# An antibody Fv against a nuclear transport factor 2 family protein

The target is a nuclear transport factor 2 family protein from Actinomycetota.

Target sequence: MPLDLPYPDDDDRSARAASLRSRDAVQAGDKERWLSLFTEDAVVADPVGPSVFDEVGDGHRGPDAIAAFWDAAIAPNSVHMDIYRSHAGANQVANVATVTTTLGDGSQAEIDIVAVYTIDETSGLIESMRAYWEMSAMRFRPAPTD

Starting Fv, numbered sequentially along each chain: VH: QVQLQESGPGLVKPSETLSLTCTVSGFNLEHGLLHWVRQAPGKGLEWLGVILVDKYESYNTPFTSRLTISVDTSKNQFSLKLSSVTAADTAVYYCAREQMNAIDHWGQGTLVTVSS VL: EIVLTQSPDFQSVTPKEKVTITCRASQSVKNALHWYQQKPDQSPKLLIKHASSLESGIPSRFSGSGSGTDFTLTINSLEAEDAATYYCQQALASPWTFGQGTKLEIK

Predicted starting complex, target first:
Amino acid sequence: MPLDLPYPDDDDRSARAASLRSRDAVQAGDKERWLSLFTEDAVVADPVGPSVFDEVGDGHRGPDAIAAFWDAAIAPNSVHMDIYRSHAGANQVANVATVTTTLGDGSQAEIDIVAVYTIDETSGLIESMRAYWEMSAMRFRPAPTD
Amino acid sequence: QVQLQESGPGLVKPSETLSLTCTVSGFNLEHGLLHWVRQAPGKGLEWLGVILVDKYESYNTPFTSRLTISVDTSKNQFSLKLSSVTAADTAVYYCAREQMNAIDHWGQGTLVTVSS
Amino acid sequence: EIVLTQSPDFQSVTPKEKVTITCRASQSVKNALHWYQQKPDQSPKLLIKHASSLESGIPSRFSGSGSGTDFTLTINSLEAEDAATYYCQQALASPWTFGQGTKLEIK
């Protein structure tokens, strides 16, 4: 059963709160709001390591690279994340989640991940988001038939 | 740097199988989305299909029954086989790599003529 | 299948002119629209990705705009080397599709 985590108050500067703001912006398809959640020097690695979204595997650093990641991986699709466990410590949170991506043709790709968020405690903005998952575990489902 | 190079016979007889190989370098095939695209003489570009090795493949609708894309990671190669060819399959065939949702590198292309 | 229709099919142009090529999608492709240049006897070359992002190494006279169904490639101050055929391509949904192409020639 996914956790029913309450949406954070505006002044909640915890890493868990930042992770939920990120999920909400992604699920809403709101690029401008999503980008506003990151510090100027933030890094997004999704997945961590070399992939079709990151040839070298050093992560997407800074606003231009993070925006390019959104345009390639998020913007064409509809994304839903179910969080099953959330473990906070210091300025970080690790969320165990399943991400379901609906592609442009209506087919779906589903992947279990661990996503770790690190925030700047003063601002509550994300300094890094690192998602751990393997392409070999991706589950593809065809579009529903009518 | 990233390079892709097509090879194979330039002439194929009608009803036979067209077989092409793309040799790649400068990136790991296991992390690449690998495409075939063709262009009939004087015509536009036609997408044929994509493969992500051992995980995902998709073919353009007219080709689903006669097109196969495959990967040999040990040789740094991926291949195209198109069965039951006709003159309508005469084209320049390109292999290509996708990165970040766009095709960022193309091979030089190889002309395949289908003729008796 | 998403059909991409380019306009014009062909244009004869003078150097230093501003050139505009349009691409219309039969349904929304969001921002998943890319532009390629193909010079005679050459492979296609990526110019613009995600509607408006200039690919590394492409001259700044090239720009792209649009979202959804209506897209534009602009060449500000055309140069002789820009004589080529230009294609839009959608990467929203399989099968990927290309526009029919726009050929630019120098007067």
């Amino acid at each position: 059963m996914p956790l029913d985590l309450p949406y954070p108050d505006d002044d909640d500067r915890s890493a868990r709160a930042a992770s939920l703001r990120s999920r909400d912006a992604v699920q809403a398809g709101d690029k401008e709001r999503w980008l506003s959640l990151f510090t100027e020097d933030a890094v997004v690695a999704d997945p961590v390591g070399p992939s079709v979204f990151d040839e070298v595997g050093d992560g997407h650093r800074g606003p231009d690279a993070i925006a390019a990641f959104w345009d390639a991986a998020i913007a064409p699709n509809s994304v839903h994340m179910d969080i099953y466990r959330s473990h906070a410590g210091a300025n970080q949170v690790a969320n165990v989640a399943t991400v379901t991506t609906t592609l442009g043709d209506g087919s779906q790709a589903e992947i279990d991940i661990v996503a770790v968020y690190t925030i700047d405690e003063t601002s509550g903005l994300i300094e890094s988001m690192r998602a751990y998952w393997e392409m070999s575990a991706m589950r593809f489902r065809p579009a529903p038939t009518d | 740097q990233v390079q892709l190079q097509e090879s194979g016979p330039g002439l194929v007889k009608p009803s036979e199988t067209l077989s092409l190989t793309c040799t790649v370098s400068g990136f790991n095939l296991e992390h690449g989305l690998l495409h075939w695209v063709r262009q009939a003489p004087g015509k536009g570009l036609e997408w044929l299909g994509v493969i992500l090795v051992d995980k995902y493949e998709s073919y353009n609708t007219p080709f689903t029954s006669r097109l196969t894309i495959s990967v040999d990671t040990s040789k740094n190669q991926f291949s195209l086989k198109l069965s039951s060819v006709t003159a309508a399959d005469t084209a320049v065939y390109y292999c290509a790599r996708e990165q970040m949702n766009a095709i960022d590198h193309w091979g030089q292309g190889t002309l395949v003529t289908v003729s008796s | 299948e998403i059909v991409l229709t380019q306009s014009p099919d062909f244009q004869s142009v003078t150097p230093k002119e501003k050139v505009t090529i349009t691409c219309r999608a039969s349904q929304s492709v969001k921002n998943a629209l890319h532009w390629y240049q193909q010079k005679p006897d050459q492979s296609p070359k990526l110019l613009i990705k995600h509607a408006s992002s200039l690919e590394s190494g492409i001259p700044s006279r090239f720009s792209g705009s649009g979202s959804g169904t209506d897209f534009t490639l602009t060449i500000n101050s055309l140069e002789a080397e820009d004589a080529a055929t230009y294609y839009c391509q959608q990467a929203l949904a399989s099968p990927w599709t290309f526009g029919q192409g726009t050929k630019l020639e120098i007067k």

All structures and binding changes described here are computed predictions, not laboratory measurements.

## VL CDR3 and VH CDR2

Variant 1 is VL L92F, at a CDR3 leucine that rests against target P76 and G104. It outperforms the starting design in silico. The phenylalanine keeps both contacts and adds a backbone-to-backbone hydrogen bond with G104, while the hydrogen bond from VL N31 to target D71 moves to that residue's backbone. The larger ring may seat the loop more snugly. This variant becomes the parent sequence, on which further mutations are made.

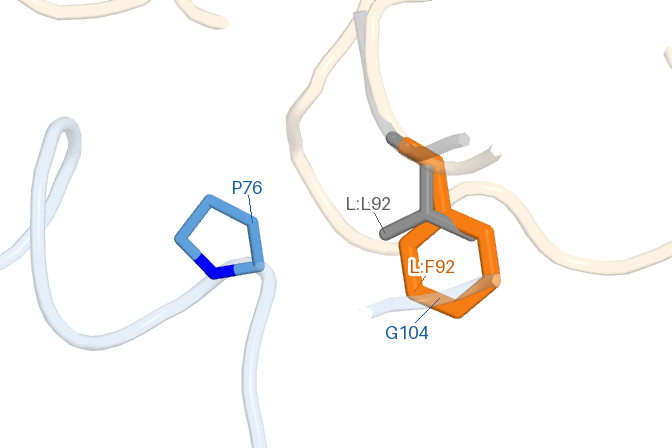
VL L92F beside target P76 and G104, with the old side chain gray, the new one orange and target residues blue. Here and below, any dashes link polar atoms that lie close in one sampled model; some don't hold up in repeat predictions, and the text doesn't count them.

Variant 2 is VH D54P + K55N, in CDR2. The aspartate has no stable contact, while the lysine lies against target S136 and F140 and hydrogen-bonds to the S136 backbone. Predicted binding is improved, and both mutations join the parent sequence. VH P54 now meets target S136, and VH N55 gives up the lysine's contacts. Proline may stiffen the loop in a useful shape, but the two effects cannot be separated.

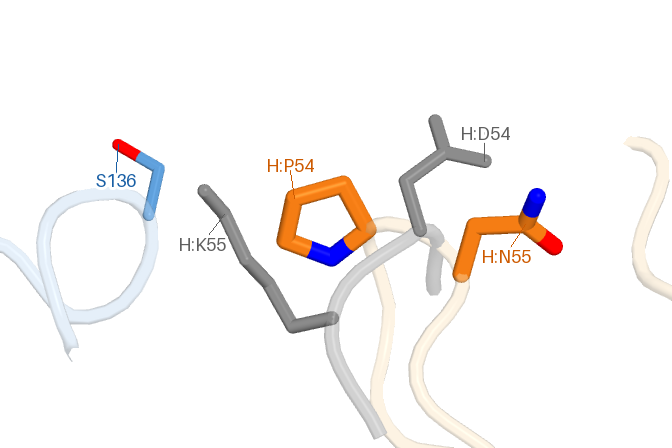
VH D54P + K55N near target S136, with the old binder laid onto the new pose.

Variant 3 is VH H31F + VL F92H. The CDR1 histidine only grazes target P50, S51 and V52, and VL F92 sits against target P76 and G104. The pair underperforms in silico and is dropped. VH F31 packs against target P50 and S51. VL H92 keeps the G104 contacts but trades packing on P76 for a hydrogen bond to its backbone. Nonpolar contact with the proline may be worth more than that bond, though the VH mutation could also be responsible.

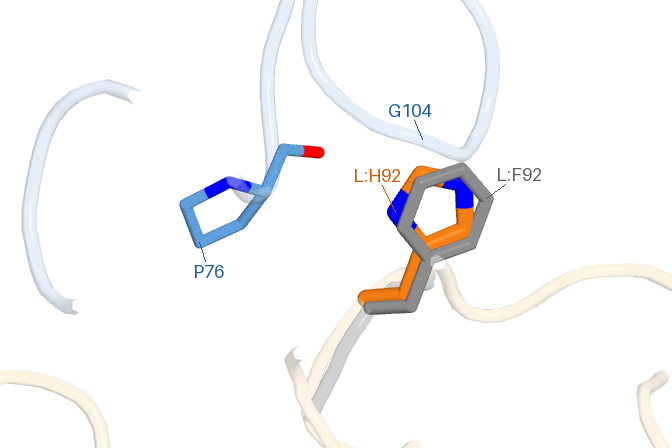
VL F92H with target P76 and G104.

## The target loops at P76 and V52

Variant 4 is VL K30M + A93H. The CDR1 lysine leans on target P76, and the CDR3 alanine on target G104 and D105. Predicted binding is sharply reduced, so the parent sequence stays. The Fv cannot be placed reliably, leaving no new contacts to interpret. Histidine might crowd a space suited to alanine, or the lysine might be hard to replace.

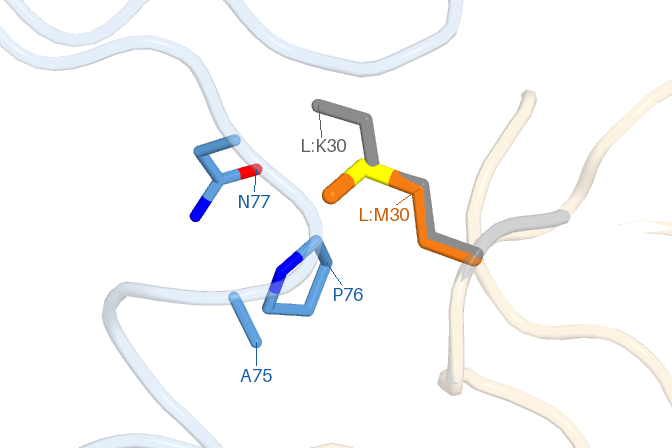
VL K30M near target A75, P76 and N77, with the variant laid onto the earlier design's pose.

Variant 5 is VH L33Q + R97K. The CDR1 leucine touches target V52, and the CDR3 arginine forms a salt bridge with target E55. This variant underperforms by a wide margin in silico and is set aside. Its position on the target is also uncertain. Glutamine would put a polar group against valine, and lysine keeps the charge without arginine's reach or hydrogen-bonding geometry. Either could explain the loss.

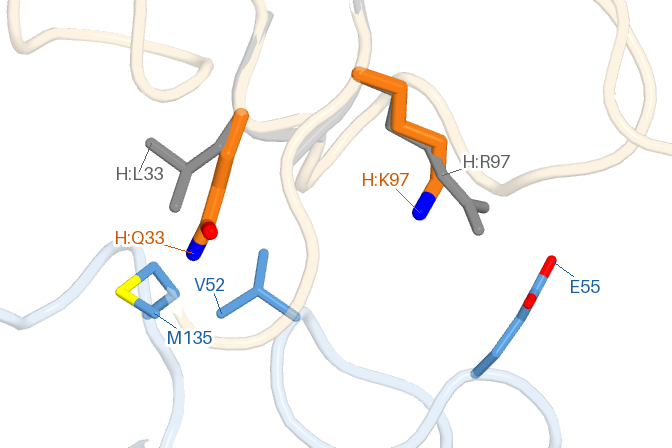
VH L33Q + R97K near target V52, E55 and M135, overlaid on the earlier design's pose.

## The VL loops along the D71 helix

Variant 6 is VL S53T, at a CDR2 serine that just brushes target D71. Predicted binding is essentially unchanged, and the parent sequence keeps serine. Threonine makes the same marginal contact, so its extra methyl group probably finds little to engage.

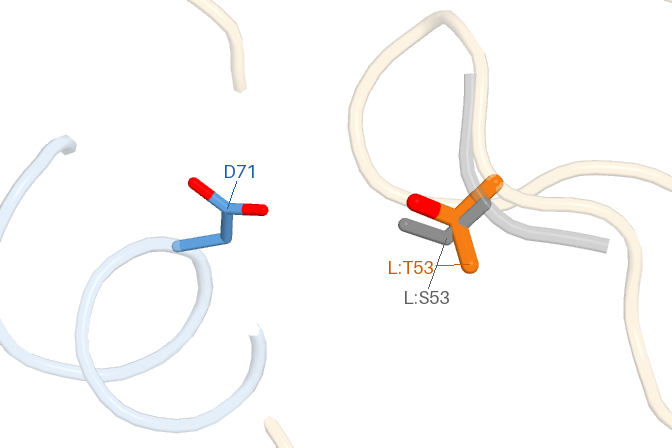
VL S53T next to target D71.

Variant 7 is VL K30N + H50R. The lysine contacts target P76, and the CDR2 histidine lies on target D71 and A72. Predicted binding is greatly reduced, and neither mutation is kept. VL R50 touches the same helix residues, and VL N30 hydrogen-bonds to the backbone of target A75. Nearby, the VL N31 bond shifts from the backbone of target D71 to its side chain, VL A32 leaves target P76, and VL F92 loses its backbone bond with target G104. These shifts suggest a loosened fit around P76.

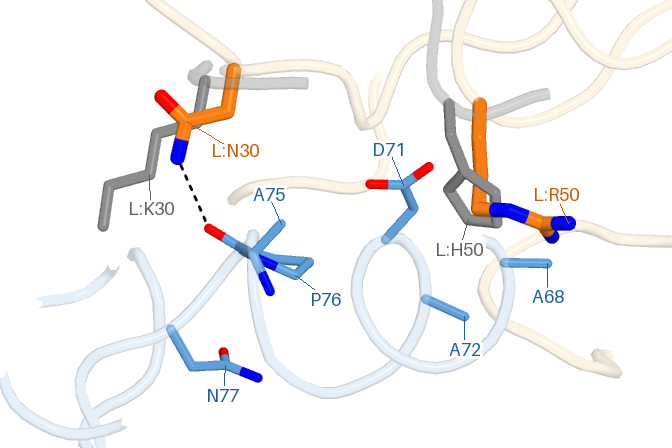
VL K30N + H50R with target A68, D71, A72, A75, P76 and N77.

Variant 8 is VL H50R + S94Y, changing the same helix-facing histidine and a CDR3 serine that skims target D105. It performs about level with the parent sequence in silico and is not adopted. VL R50 again contacts target D71 and A72, VL Y94 only grazes target L103 and D105, and VH H31 gains a hydrogen bond to the backbone of target P50. Arginine appears tolerated, which points to VL K30N as the likelier problem in variant 7, unless the tyrosine masks a cost here.

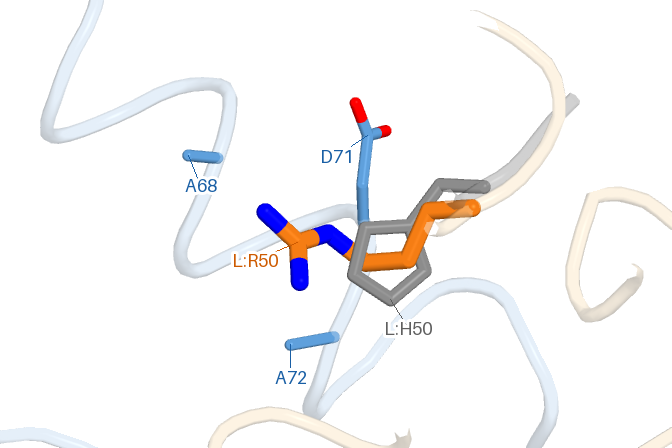
VL H50R beside target A68, D71 and A72.

## VH CDR3 and the surrounding loops

Variant 9 is VH R97Y + VL K30S, replacing the arginine paired with target E55 and the lysine on target P76. In silico it underperforms severely and is discarded. No dependable binding arrangement emerges. Tyrosine cannot form the salt bridge, and serine lacks lysine's long aliphatic stem for packing, so both mutations may contribute.

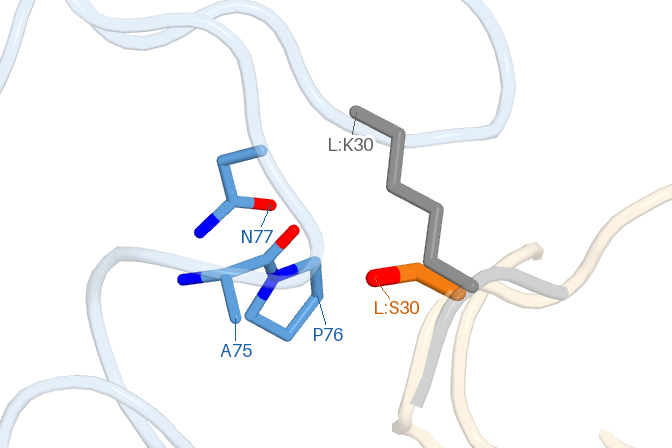
VL K30S near target A75, P76 and N77, with the variant placed on the earlier design's pose.

Variant 10 is VH P54S + M100Y. The proline touches target S136. The CDR3 methionine nestles among target F53, H60, A68 and A72, with its backbone hydrogen-bonded to that of V52. Predicted binding is reduced, and the parent sequence stands. VH S54 still touches S136. VH Y100 adds a hydrogen bond to the F53 backbone and keeps the methionine's contacts except A68, while VH Q99 and D104 no longer sit against target E55. A rigid ring may fit this pocket less well than flexible methionine, although losing the proline could also matter.

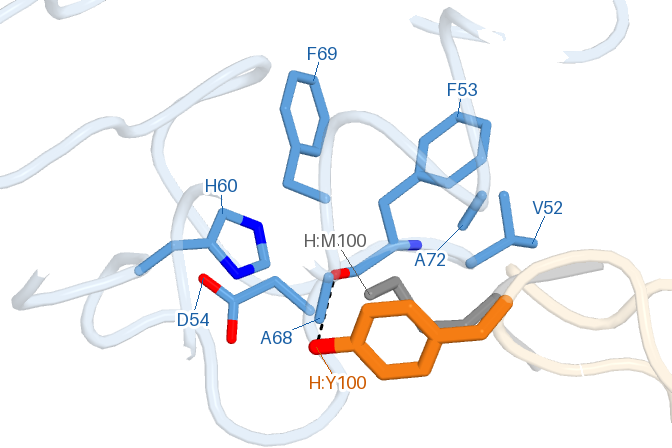
VH M100Y among target V52, F53, D54, H60, A68, F69 and A72.

Variant 11 is VH R97Y + VL N31F. The arginine bridges to target E55, and the CDR1 asparagine hydrogen-bonds to the backbone of target D71. A large reduction in predicted binding rules the pair out. Neither aromatic residue holds a lasting contact, and VH Q99 loses its bond to the backbone of target V52. The likely cost is that polar interactions vanish on both chains with no packing to replace them.

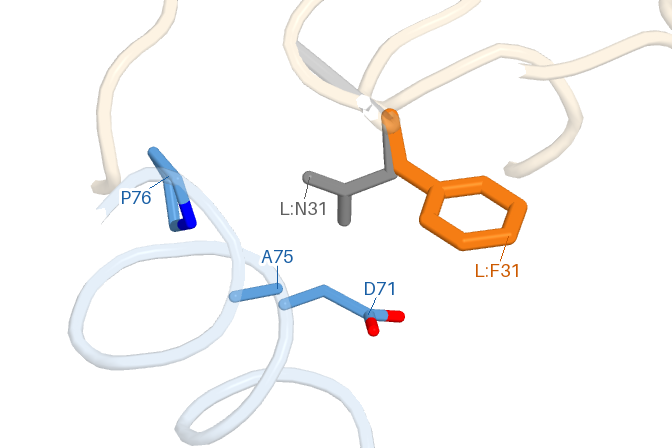
VL N31F with target D71, A75 and P76.

Variant 12 is VL F92L + W96E. The phenylalanine engages target P76 and G104, whereas the CDR3 tryptophan has no consistent target contact. The variant underperforms in silico and is not kept. VL L92 retains the packing but loses the backbone bond with G104, mirroring variant 1. VL E96 also stays clear of the target, so the contacts do not explain any effect it has.

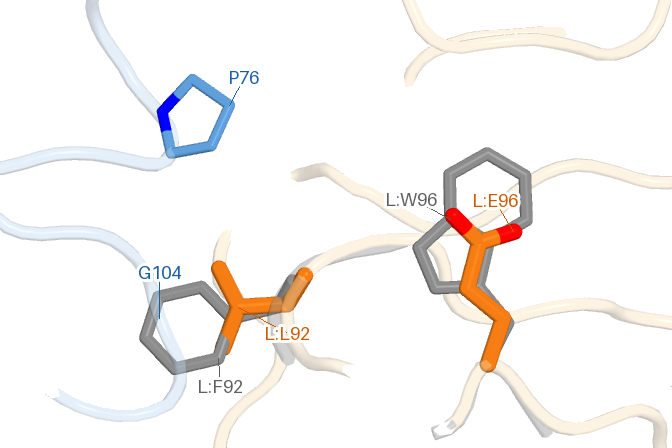
VL F92L + W96E, shown with target P76 and G104.

Variant 13 is VH P54T + R97H, at the proline on target S136 and the arginine paired with target E55. Predicted binding is reduced, leaving the parent sequence in place. Threonine preserves the S136 contact, but histidine makes no stable contact. VH Q99 also loses its bond to the target S51 backbone and its packing against V52 and E55. Histidine is shorter than arginine and mostly neutral, so the missing salt bridge may unsettle this part of the loop.

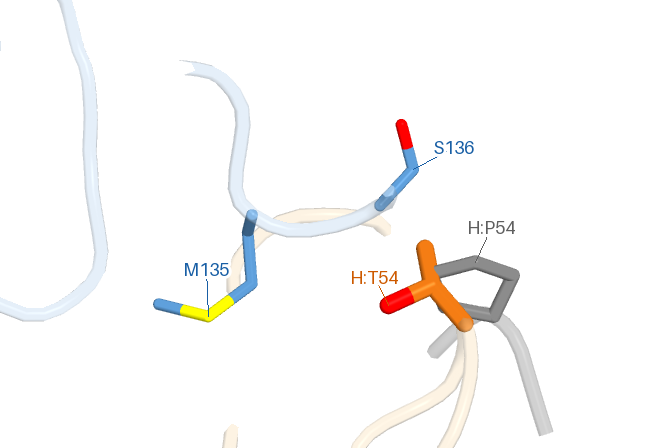
VH P54T beside target M135 and S136.

Variant 14 is VH Q99L + VL N31I. The glutamine hydrogen-bonds to the backbones of target S51 and V52 and lies against V52 and E55. The asparagine bonds to the backbone of target D71. The pair outperforms the parent sequence in silico, and both mutations are kept. Those hydrogen bonds are gone: VH L99 packs against target V52 and E55, and VL I31 against target D71 and A75. VH D104 also no longer sits near the like charge of target E55. Aliphatic side chains cost less to remove from water than amides, which may outweigh the lost bonds, and weaker repulsion may help. Neither mutation can be credited alone.

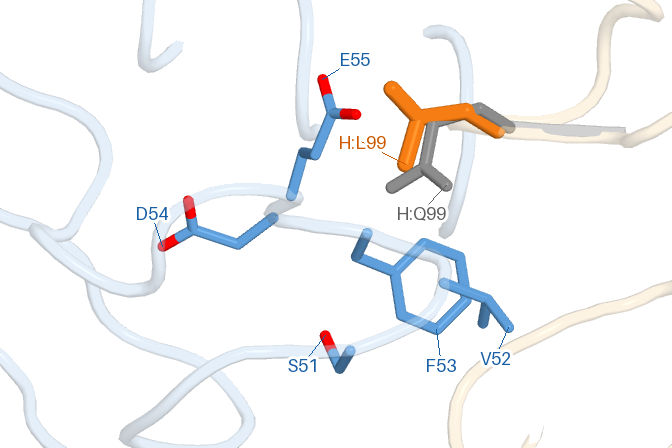
VH Q99L with target S51, V52, F53, D54 and E55.

## The whole interface

Variant 14 is the best design overall, carrying VH D54P + K55N + Q99L and VL N31I + L92F. Its predicted binding is greatly improved over the start, and its interface is modelled with confidence.

Final Fv: VH: QVQLQESGPGLVKPSETLSLTCTVSGFNLEHGLLHWVRQAPGKGLEWLGVILVPNYESYNTPFTSRLTISVDTSKNQFSLKLSSVTAADTAVYYCARELMNAIDHWGQGTLVTVSS VL: EIVLTQSPDFQSVTPKEKVTITCRASQSVKIALHWYQQKPDQSPKLLIKHASSLESGIPSRFSGSGSGTDFTLTINSLEAEDAATYYCQQAFASPWTFGQGTKLEIK

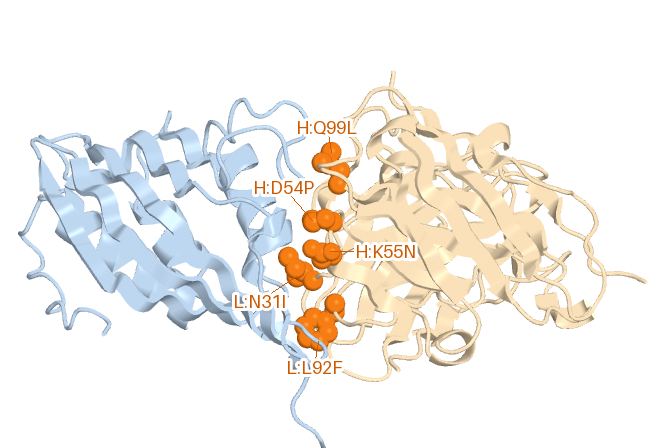
The final complex, with the target pale blue, the binder pale orange and side chains that differ from the start as orange spheres.

Along the target's P50–E55 loop, the predictions favor arginine at VH 97 to pair with E55, together with nonpolar side chains: leucines at VH 33 and 99 against V52, and methionine at VH 100 reaching between F53 and the helix.

From target D71 to P76 and across to G104 and D105, they favor a long lysine at VL 30, an aliphatic isoleucine at VL 31, an aromatic phenylalanine at VL 92 and a small alanine at VL 93. At target M135, S136 and F140, the favored packing comes from VH L52, P54 and Y56. VL 50, 53 and 94 appear to tolerate the substitutions tried.

The predictions argue most against replacing VH R97 or VL K30, since every variant that does so underperforms, though always alongside a second mutation. More tentatively, they disfavor polar residues at VH 33 or VL 92 and rings at VH 100, VL 31 or VL 93. Overall, they favor keeping the salt bridge and close nonpolar packing over adding side-chain hydrogen bonds at their expense.